# An antibody against a NadR/Ttd14 AAA domain: reading the interface

The binder covers a surface formed by the target's C-terminal helix, its N-terminal segment and the loops and strands beside them. The target is a bacterial NadR/Ttd14 AAA domain-containing protein, and the binder is an antibody Fv. All structures and binding effects here, however plausible, are computed rather than measured.

Target sequence: MAGNLKVGVVGACGTGKSELVTRLKKRGIDAHHIAQEHSYTPHMWQIVTNPDILIYLKVSFNVSLERKNFNLTFDEFNEQLQRLRHAEAHADLIINTDSLTPDEVFEDVMTSLLEI

Starting design: VH: QVQLVQSGAEVKKPGASVKVSCKASGYSAILSVVSWVRQAPGQGIEWMGWIIFNPVITNYAQKVQGRVTMTTDRSTSTAYMDLRSLRSDDTAVYYCARLFRFKDPSGRIKTSKYVWGQGTTVTVSS VL: DVVMTQSPLSLPVTLGQPASISCRSSQSLLLGSGTNSLNWFQQRPGQSPRRLIYKASNRASGVPDRFSGSGSGTDFTLKISRVEAEDVGFYYCMQLLHGKMTFGGGTKVEIK

Backbone model:
Amino acid sequence: MAGNLKVGVVGACGTGKSELVTRLKKRGIDAHHIAQEHSYTPHMWQIVTNPDILIYLKVSFNVSLERKNFNLTFDEFNEQLQRLRHAEAHADLIINTDSLTPDEVFEDVMTSLLEI
Amino acid sequence: QVQLVQSGAEVKKPGASVKVSCKASGYSAILSVVSWVRQAPGQGIEWMGWIIFNPVITNYAQKVQGRVTMTTDRSTSTAYMDLRSLRSDDTAVYYCARLFRFKDPSGRIKTSKYVWGQGTTVTVSS
Amino acid sequence: DVVMTQSPLSLPVTLGQPASISCRSSQSLLLGSGTNSLNWFQQRPGQSPRRLIYKASNRASGVPDRFSGSGSGTDFTLKISRVEAEDVGFYYCMQLLHGKMTFGGGTKVEIK
């Protein structure tokens, strides 16, 4: 018997992880927002969730600042990226969110899930 | 090895319904997408809709919206397409296609395979 | 609605020669991930379709390397580098933006 697909979502601040997870959950998908960008354990996403599909949302520093009211320094942003390196290397889907709305990100994910 | 086996040919009168089955043998994927298409005689491929197992999410082509229901039976690994209020232009070969996903020992999805059923001829005539 | 247009509709080819099939979409198929939602299927006479190419350029498992896909955005091409007798049949492109599958009208490949 097949189980539910577990989807994990990681990314730096300002990528819209929570918005994507909310939309996936509304469709009944077992989606998890994973705060890997705040973890000193590089593979925390695997320990706590171990998703079947890992989605990595990307954002540039300048766009992150625009979305997060400029509370994030460049060094803090780069620290988040370092904490995400293991997840990035294992991601099944990487989406650059700089020029995408939350709905467009969701559509990209749904399309990819139908193809891979 | 995975296979999709569809139910046998059907002859129906206009206004009737048909329910085509599509049974998977072998490994069941965690998330399984089953797509349904049809091909009228001498014509190209027309999409009917798709269904995702676990969770169940459906999306139907506009042309058949309201007349089609896609369901699954997880205990038998079988997908169903029920088309109601049949018309002569519903005469076609109906195919299911399914994306299978396979986990490696680490529990990560490493491969997928897109498999088609053998087709089910549905003839609608008075 | 996304409209998929294939050309040519009929493609007579000589054995051992290359073949090229074009697919054009009315909307860009490029996703935020940098991939294109464009698939190619082959349907041999009397058989079910099979997938040759996904994401515009990735060969599906078990597909010979004489098949290749290219293109991005709205214009896509399927190439057969050296046509073999077993390549006779219909070829369809397909996209699935917005969760709606749209197939091209098909291209019949036949040996002349």

Binder residues are labelled heavy or light, and all others belong to the target. Numbering runs sequentially along each chain. Each trial is compared with the best design so far, and its mutations carry forward only where stated.

## The N-terminal segment and the helix

Q: Heavy I30 rests against the target's N4 and L5. What does heavy I30F do?

A: It is predicted to leave binding about the same. The ring touches L5 and D52, apparently trading one contact for another.

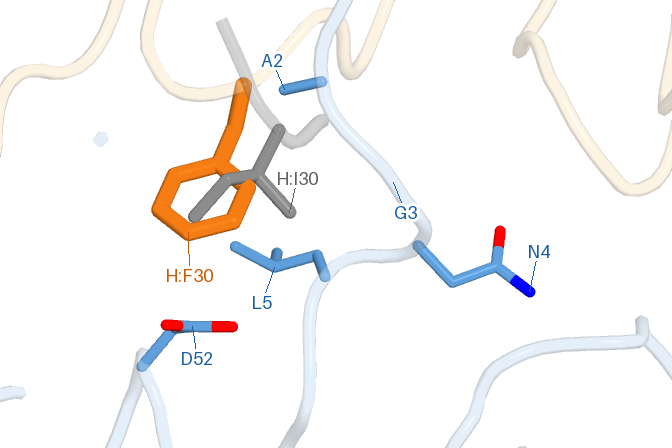
Heavy I30F near A2, G3, N4, L5 and D52, with the old side chain gray, the new one orange and target residues blue. Throughout, dashed lines are the polar contacts of just the one model drawn; the discussion ignores those that don't recur across predictions.

Q: Heavy S28 grazes A2, and the backbone of light G32 hydrogen-bonds to D108. How do heavy S28W and light G32L fare together?

A: The pair is predicted to impair binding greatly. Tryptophan reaches M1 and A2, while leucine meets L100 and E104 without the D108 bond. Heavy I30 loses L5 and heavy L99 loses E115, suggesting that the added bulk displaces the binder.

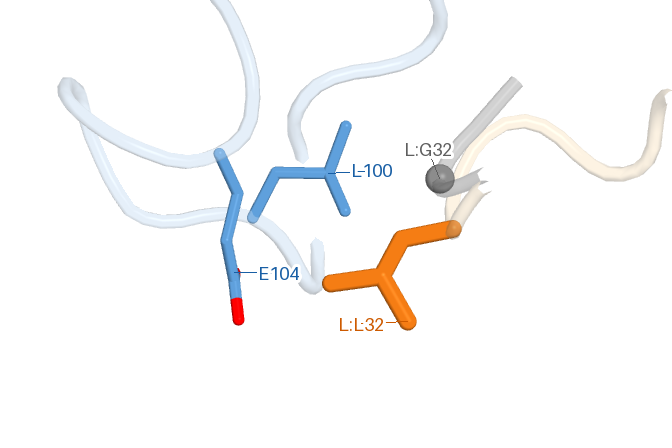
Light G32L near L100 and E104, with the old binder superimposed on the new pose.

Q: What about heavy I30L, at the position touching N4 and L5?

A: Predicted binding hardly moves. Leucine lies against A2, G3 and L5, so this spot seems to accept several hydrophobic shapes.

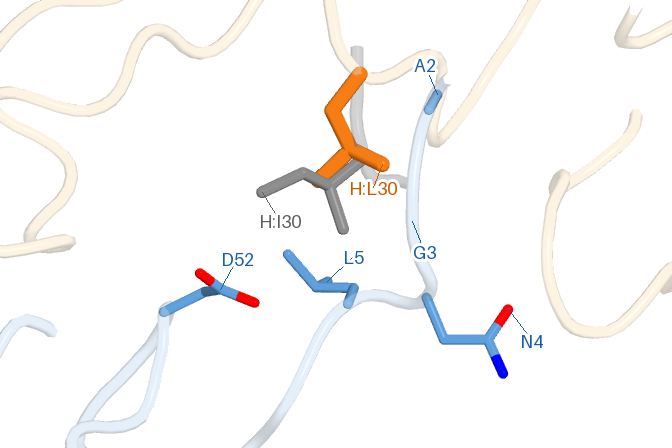
Heavy I30L near A2, G3, N4, L5 and D52.

Q: Heavy V33 contacts L114 on the helix. What follows from heavy V33I?

A: No real change in binding is predicted. Isoleucine keeps the L114 contact but finds no new partner, and heavy R101 stops packing against I116.

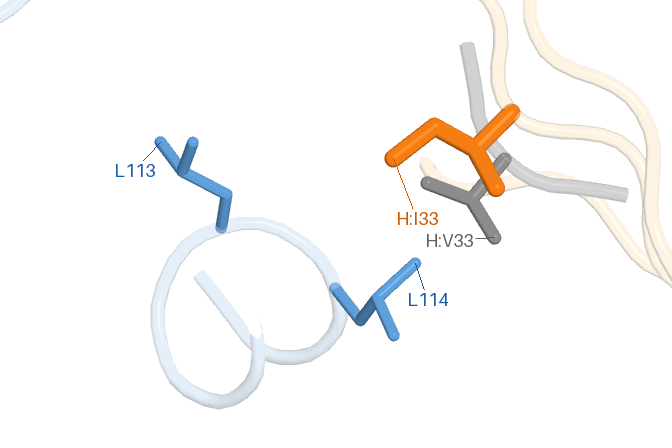
Heavy V33I beside L113 and L114.

Q: Light L96 lies across T111, L114 and E115. Does light L96I make a difference?

A: Binding is predicted to stay much as it is. Isoleucine retains L114 and E115, and its lost contact with T111 appears to matter little.

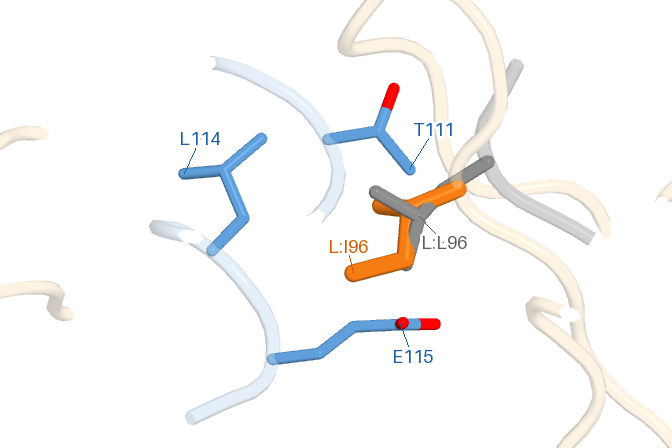
Light L96I beside T111, L114 and E115.

## The loops flanking the helix

Q: Light G32 hydrogen-bonds to D108 through its backbone, and light S37 hydrogen-bonds to E115. What happens with light G32N and S37N?

A: They are predicted to impair binding. Both bonds survive, and the asparagines add contacts with L100, D108 and T111. However, heavy L31 loses L5 and heavy R108 loses its bond to the P51 backbone, so the larger side chains may be shifting the heavy chain's fit.

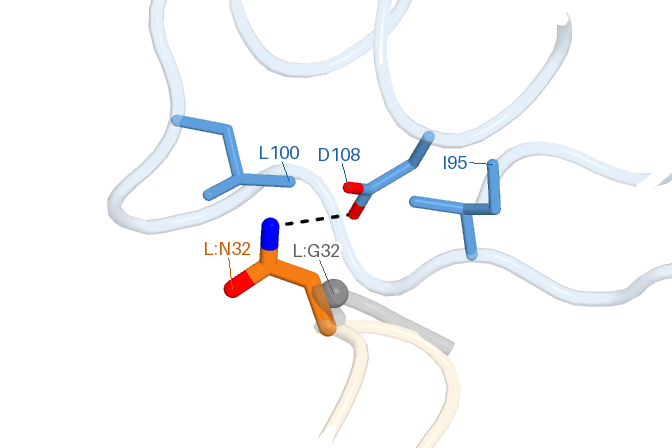
Light G32N near I95, L100 and D108.

Q: Heavy P55 touches G28 and I29, heavy R101 bonds to the backbone of L113 and I116, heavy I109 touches D52, and light L96 spans T111, L114 and E115. What comes of heavy P55Y, R101M and I109H with light L96N?

A: The predicted effect on binding is roughly neutral. Tyrosine adds a bond to the L5 backbone, methionine packs against I53 and I116, histidine has no stable partner, and asparagine keeps L114 and E115. Heavy R108 loses its salt bridge with D92 as heavy K110 moves in. Gains and losses may cancel.

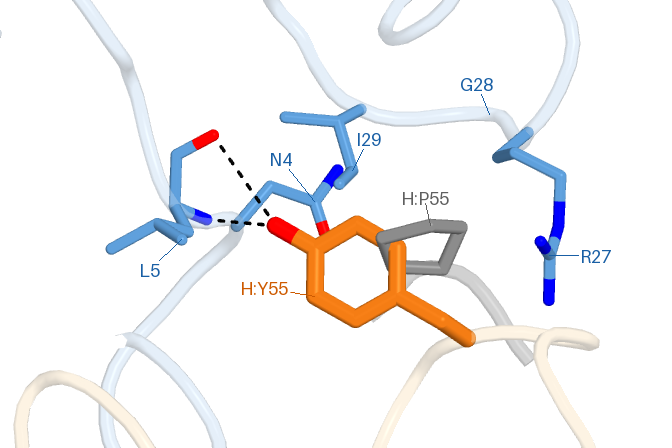
Heavy P55Y near N4, L5, R27, G28 and I29.

Q: Heavy A29 and S106 only brush A2 and N50, respectively. Light L31 contacts D108 and T111, and light G32 bonds to D108. How do heavy A29T and S106P with light L31Y and G32P perform?

A: This set is predicted to impair binding. The heavy positions remain marginal, and tyrosine keeps leucine's partners. The light-chain proline touches L100 but has no backbone NH to donate, and the D108 bond disappears. That is a plausible cause, though it is not isolated.

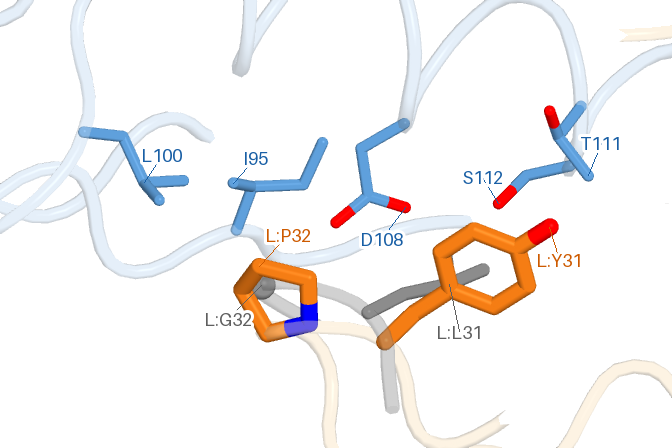
Light L31Y and G32P near I95, L100, D108, T111 and S112.

Q: Light S33 skims L93, I94 and I95. What does light S33W do on its own?

A: The prediction is that it impairs binding. Tryptophan contacts I94, I95, D108 and S112, but heavy I30 loses L5. A large ring between strand and helix may push the binder out of position.

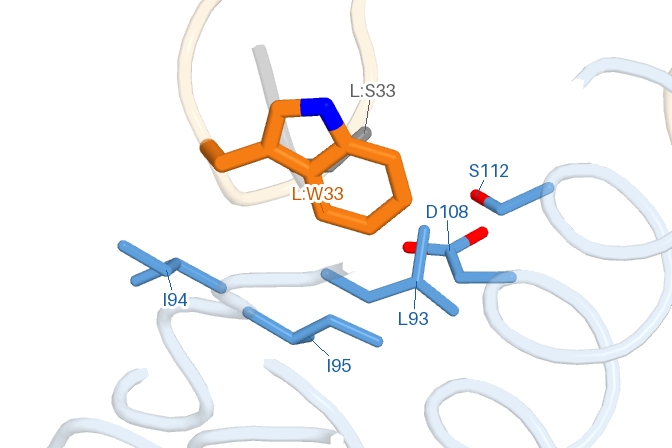
Light S33W among L93, I94, I95, D108 and S112.

## The helix face and its surroundings

Q: Light L97 is barely in reach of T111, as light G99 is of L114. What is the effect of light L97V and G99M?

A: They are predicted to improve binding greatly, and both carry forward. Valine stays peripheral, while methionine settles on M110 and L114. Light L96 gains a backbone hydrogen bond to T111, and heavy I109 reaches I53. Covering hydrophobic helix surface with a flexible side chain is the likely benefit, although valine may contribute.

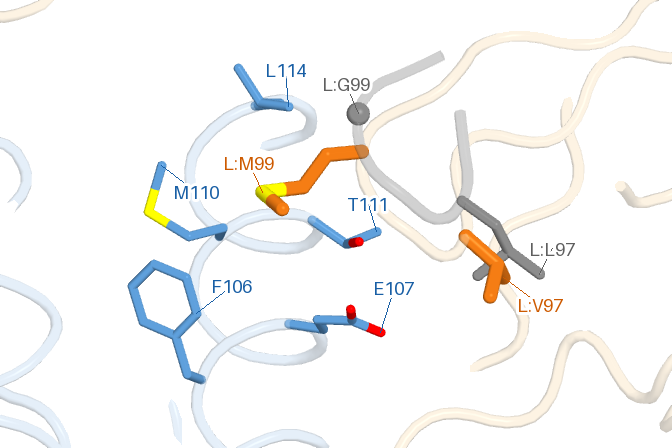
Light G99M and L97V near F106, E107, M110, T111 and L114.

Q: Heavy I30 now touches L5, heavy I57 touches R27 and I29, and heavy L99 touches E115 and I116. Light S37 bonds to E115. What do heavy I30M, I57L and L99F with light S37V bring?

A: Together they are predicted to impair binding. Methionine keeps L5, leucine keeps only R27, and phenylalanine adds L114 while light M99 loses it. Valine touches T111 but cannot hydrogen-bond through its side chain. Depriving the charged E115 of a partner may be part of the cost.

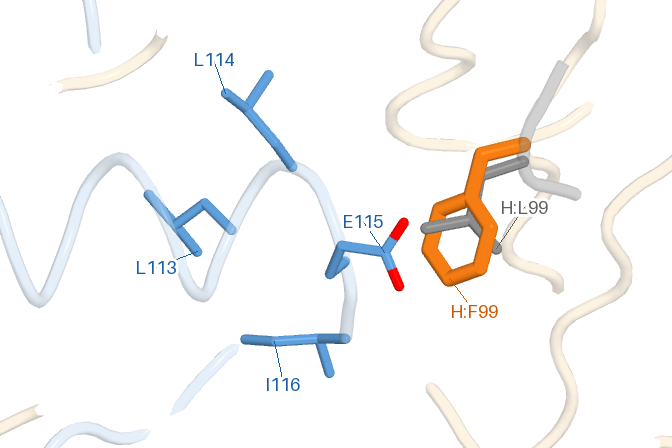
Heavy L99F beside L113, L114, E115 and I116.

Q: Heavy R101 packs against I116 and bonds to the L113 and I116 backbone, while light L31 contacts D108 and T111. How do heavy R101N and light L31F turn out?

A: They are predicted to impair binding severely. Phenylalanine keeps the same partners, but the short asparagine scarcely reaches I116. Heavy I52 loses L114, and heavy P55 and I57 lose I29. A weaker hold on the helix end, crowding by the ring, or both could be responsible.

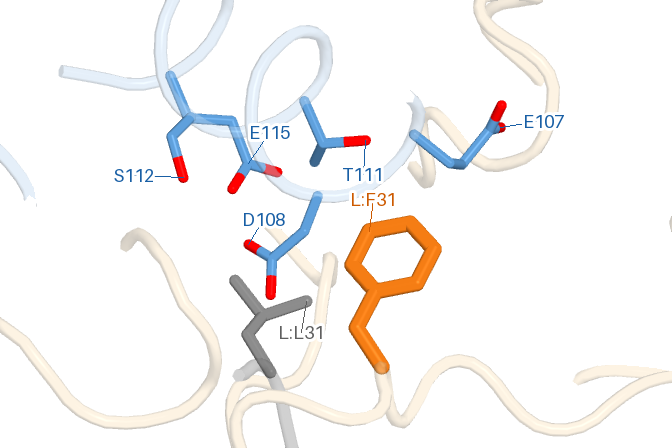
Light L31F near E107, D108, T111, S112 and E115.

Q: Heavy N54 touches N4, and heavy L99 touches E115 and I116. What changes with heavy N54T and L99V?

A: Predicted binding is essentially unchanged. Threonine keeps N4 and valine keeps I116, so the packing against E115 seems dispensable here.

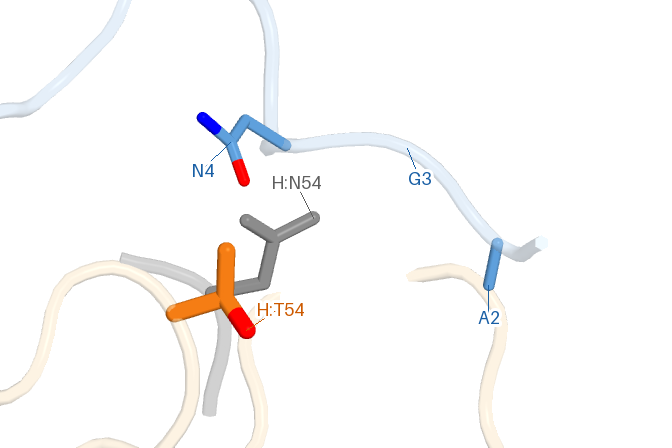
Heavy N54T beside A2, G3 and N4.

## In and around the first loops

Q: Heavy V34 has no stable contact with the target. What does heavy V34D do?

A: It is predicted to improve binding and carries forward. Aspartate makes no stable contact either, so the effect is presumably indirect, perhaps through loop shape. Heavy L31 gains L113, and heavy N54 forms a backbone hydrogen bond with L5. Meanwhile, light N39 loses its bond to E115 and light M99 loses L114.

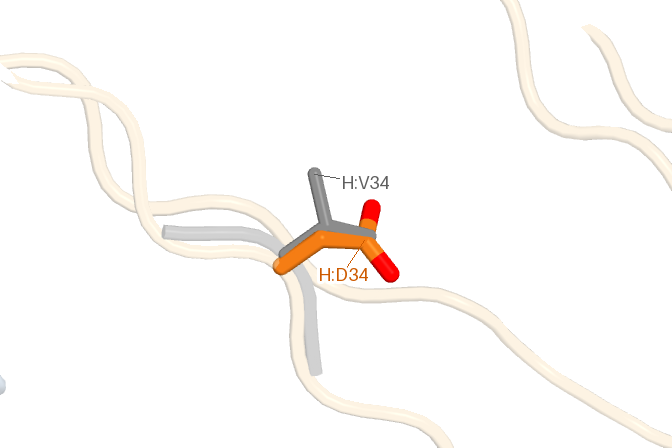
Heavy V34D, with no target residue close enough to draw.

Q: Heavy L31 contacts L5 and L113, and heavy R101 now only grazes S112 and E115. Light S33 skims L93 through I95, and light T35 has no stable partner. What results from heavy L31F and R101L with light S33T and T35N?

A: The combination is predicted to improve binding, and all four carry forward. Phenylalanine keeps L5 and L113, leucine packs against I116, threonine meets I95, and asparagine stays out of contact. Heavy K110 bonds to the D52 backbone and forms a salt bridge with D92, and light M99 regains L114. Closer hydrophobic packing may help, but no single mutation can be credited.

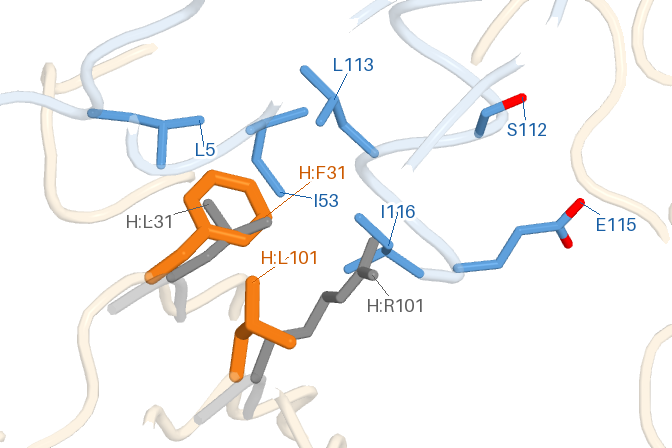
Heavy R101L and L31F near L5, I53, S112, L113, E115 and I116.

Q: Heavy S28 now lacks a steady target contact. What about heavy S28A?

A: Binding is predicted to hold level. Alanine also stays clear of the target, and a new contact between light M99 and F106 brings no evident benefit.

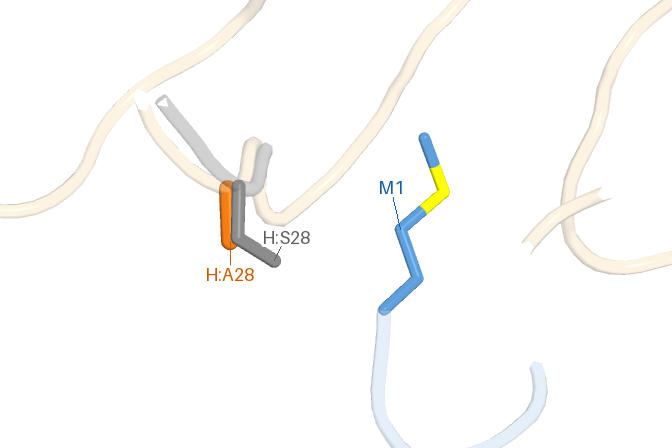
Heavy S28A near M1.

Q: Heavy F31 contacts L5 and L113. Light M99 covers M110 and L114 and bonds to T111 through its backbone. What happens with the reversions heavy F31L and light M99G?

A: Reverting both is predicted to impair binding. Leucine keeps the ring's partners, but glycine gives up the helix packing and the T111 bond. Heavy R74 also loses N4, and light T33 loses I95. This supports a role for methionine without isolating it.

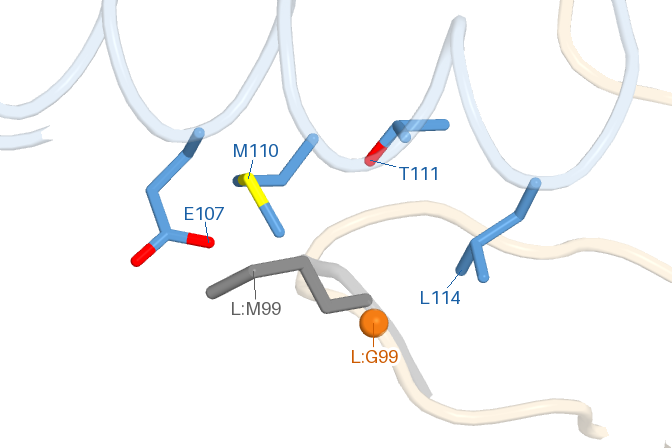
Light M99G near E107, M110, T111 and L114.

## The whole interface

The best design overall carries heavy L31F, V34D and R101L with light S33T, T35N, L97V and G99M. It is predicted to improve binding greatly over the start, and its interface is modelled with confidence.

Final design: VH: QVQLVQSGAEVKKPGASVKVSCKASGYSAIFSVDSWVRQAPGQGIEWMGWIIFNPVITNYAQKVQGRVTMTTDRSTSTAYMDLRSLRSDDTAVYYCARLFLFKDPSGRIKTSKYVWGQGTTVTVSS VL: DVVMTQSPLSLPVTLGQPASISCRSSQSLLLGTGNNSLNWFQQRPGQSPRRLIYKASNRASGVPDRFSGSGSGTDFTLKISRVEAEDVGFYYCMQLVHMKMTFGGGTKVEIK

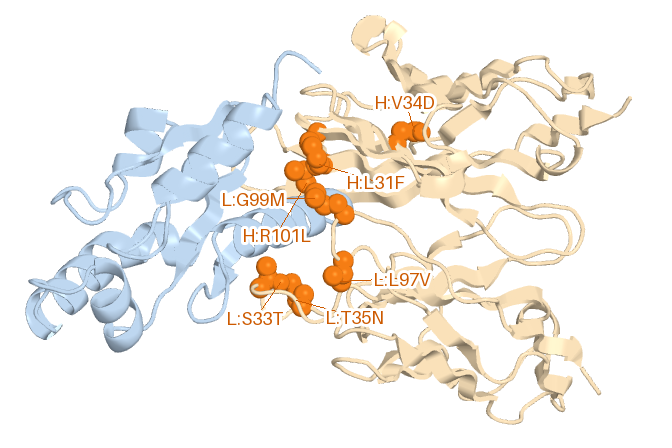
The final complex, with the target pale blue, the binder pale orange and side chains that differ from the start as orange spheres.

The predictions favor hydrophobic cover along the C-terminal helix. Heavy V33, W50 and I52 and light L96 surround L114, and methionine at light 99 extends that cover to M110. Heavy L99 and L101 hold I116, while heavy F31 bridges L113 and L5. Heavy P55 and I57 cover R27 through I29.

Around this core, the predictions favor polar partners: the light G32 backbone for D108 and N96, light S37 for E115, light H98 for E107, heavy K110 for D92 and heavy N54 for the N-terminal backbone. Aspartate at heavy 34 is also favored, apparently indirectly.

The main thing to avoid is bulk in the light chain's first loop. Tryptophan at light 33 is predicted to impair binding by itself. So is every tested combination that replaces light G32 or S37 or puts an aromatic ring at light 31, although those mutations are never isolated. Heavy R101N is suspect on the same limited evidence. Swaps among hydrophobic residues at heavy 30, heavy 33 and light 96 are tolerated but bring no predicted gain.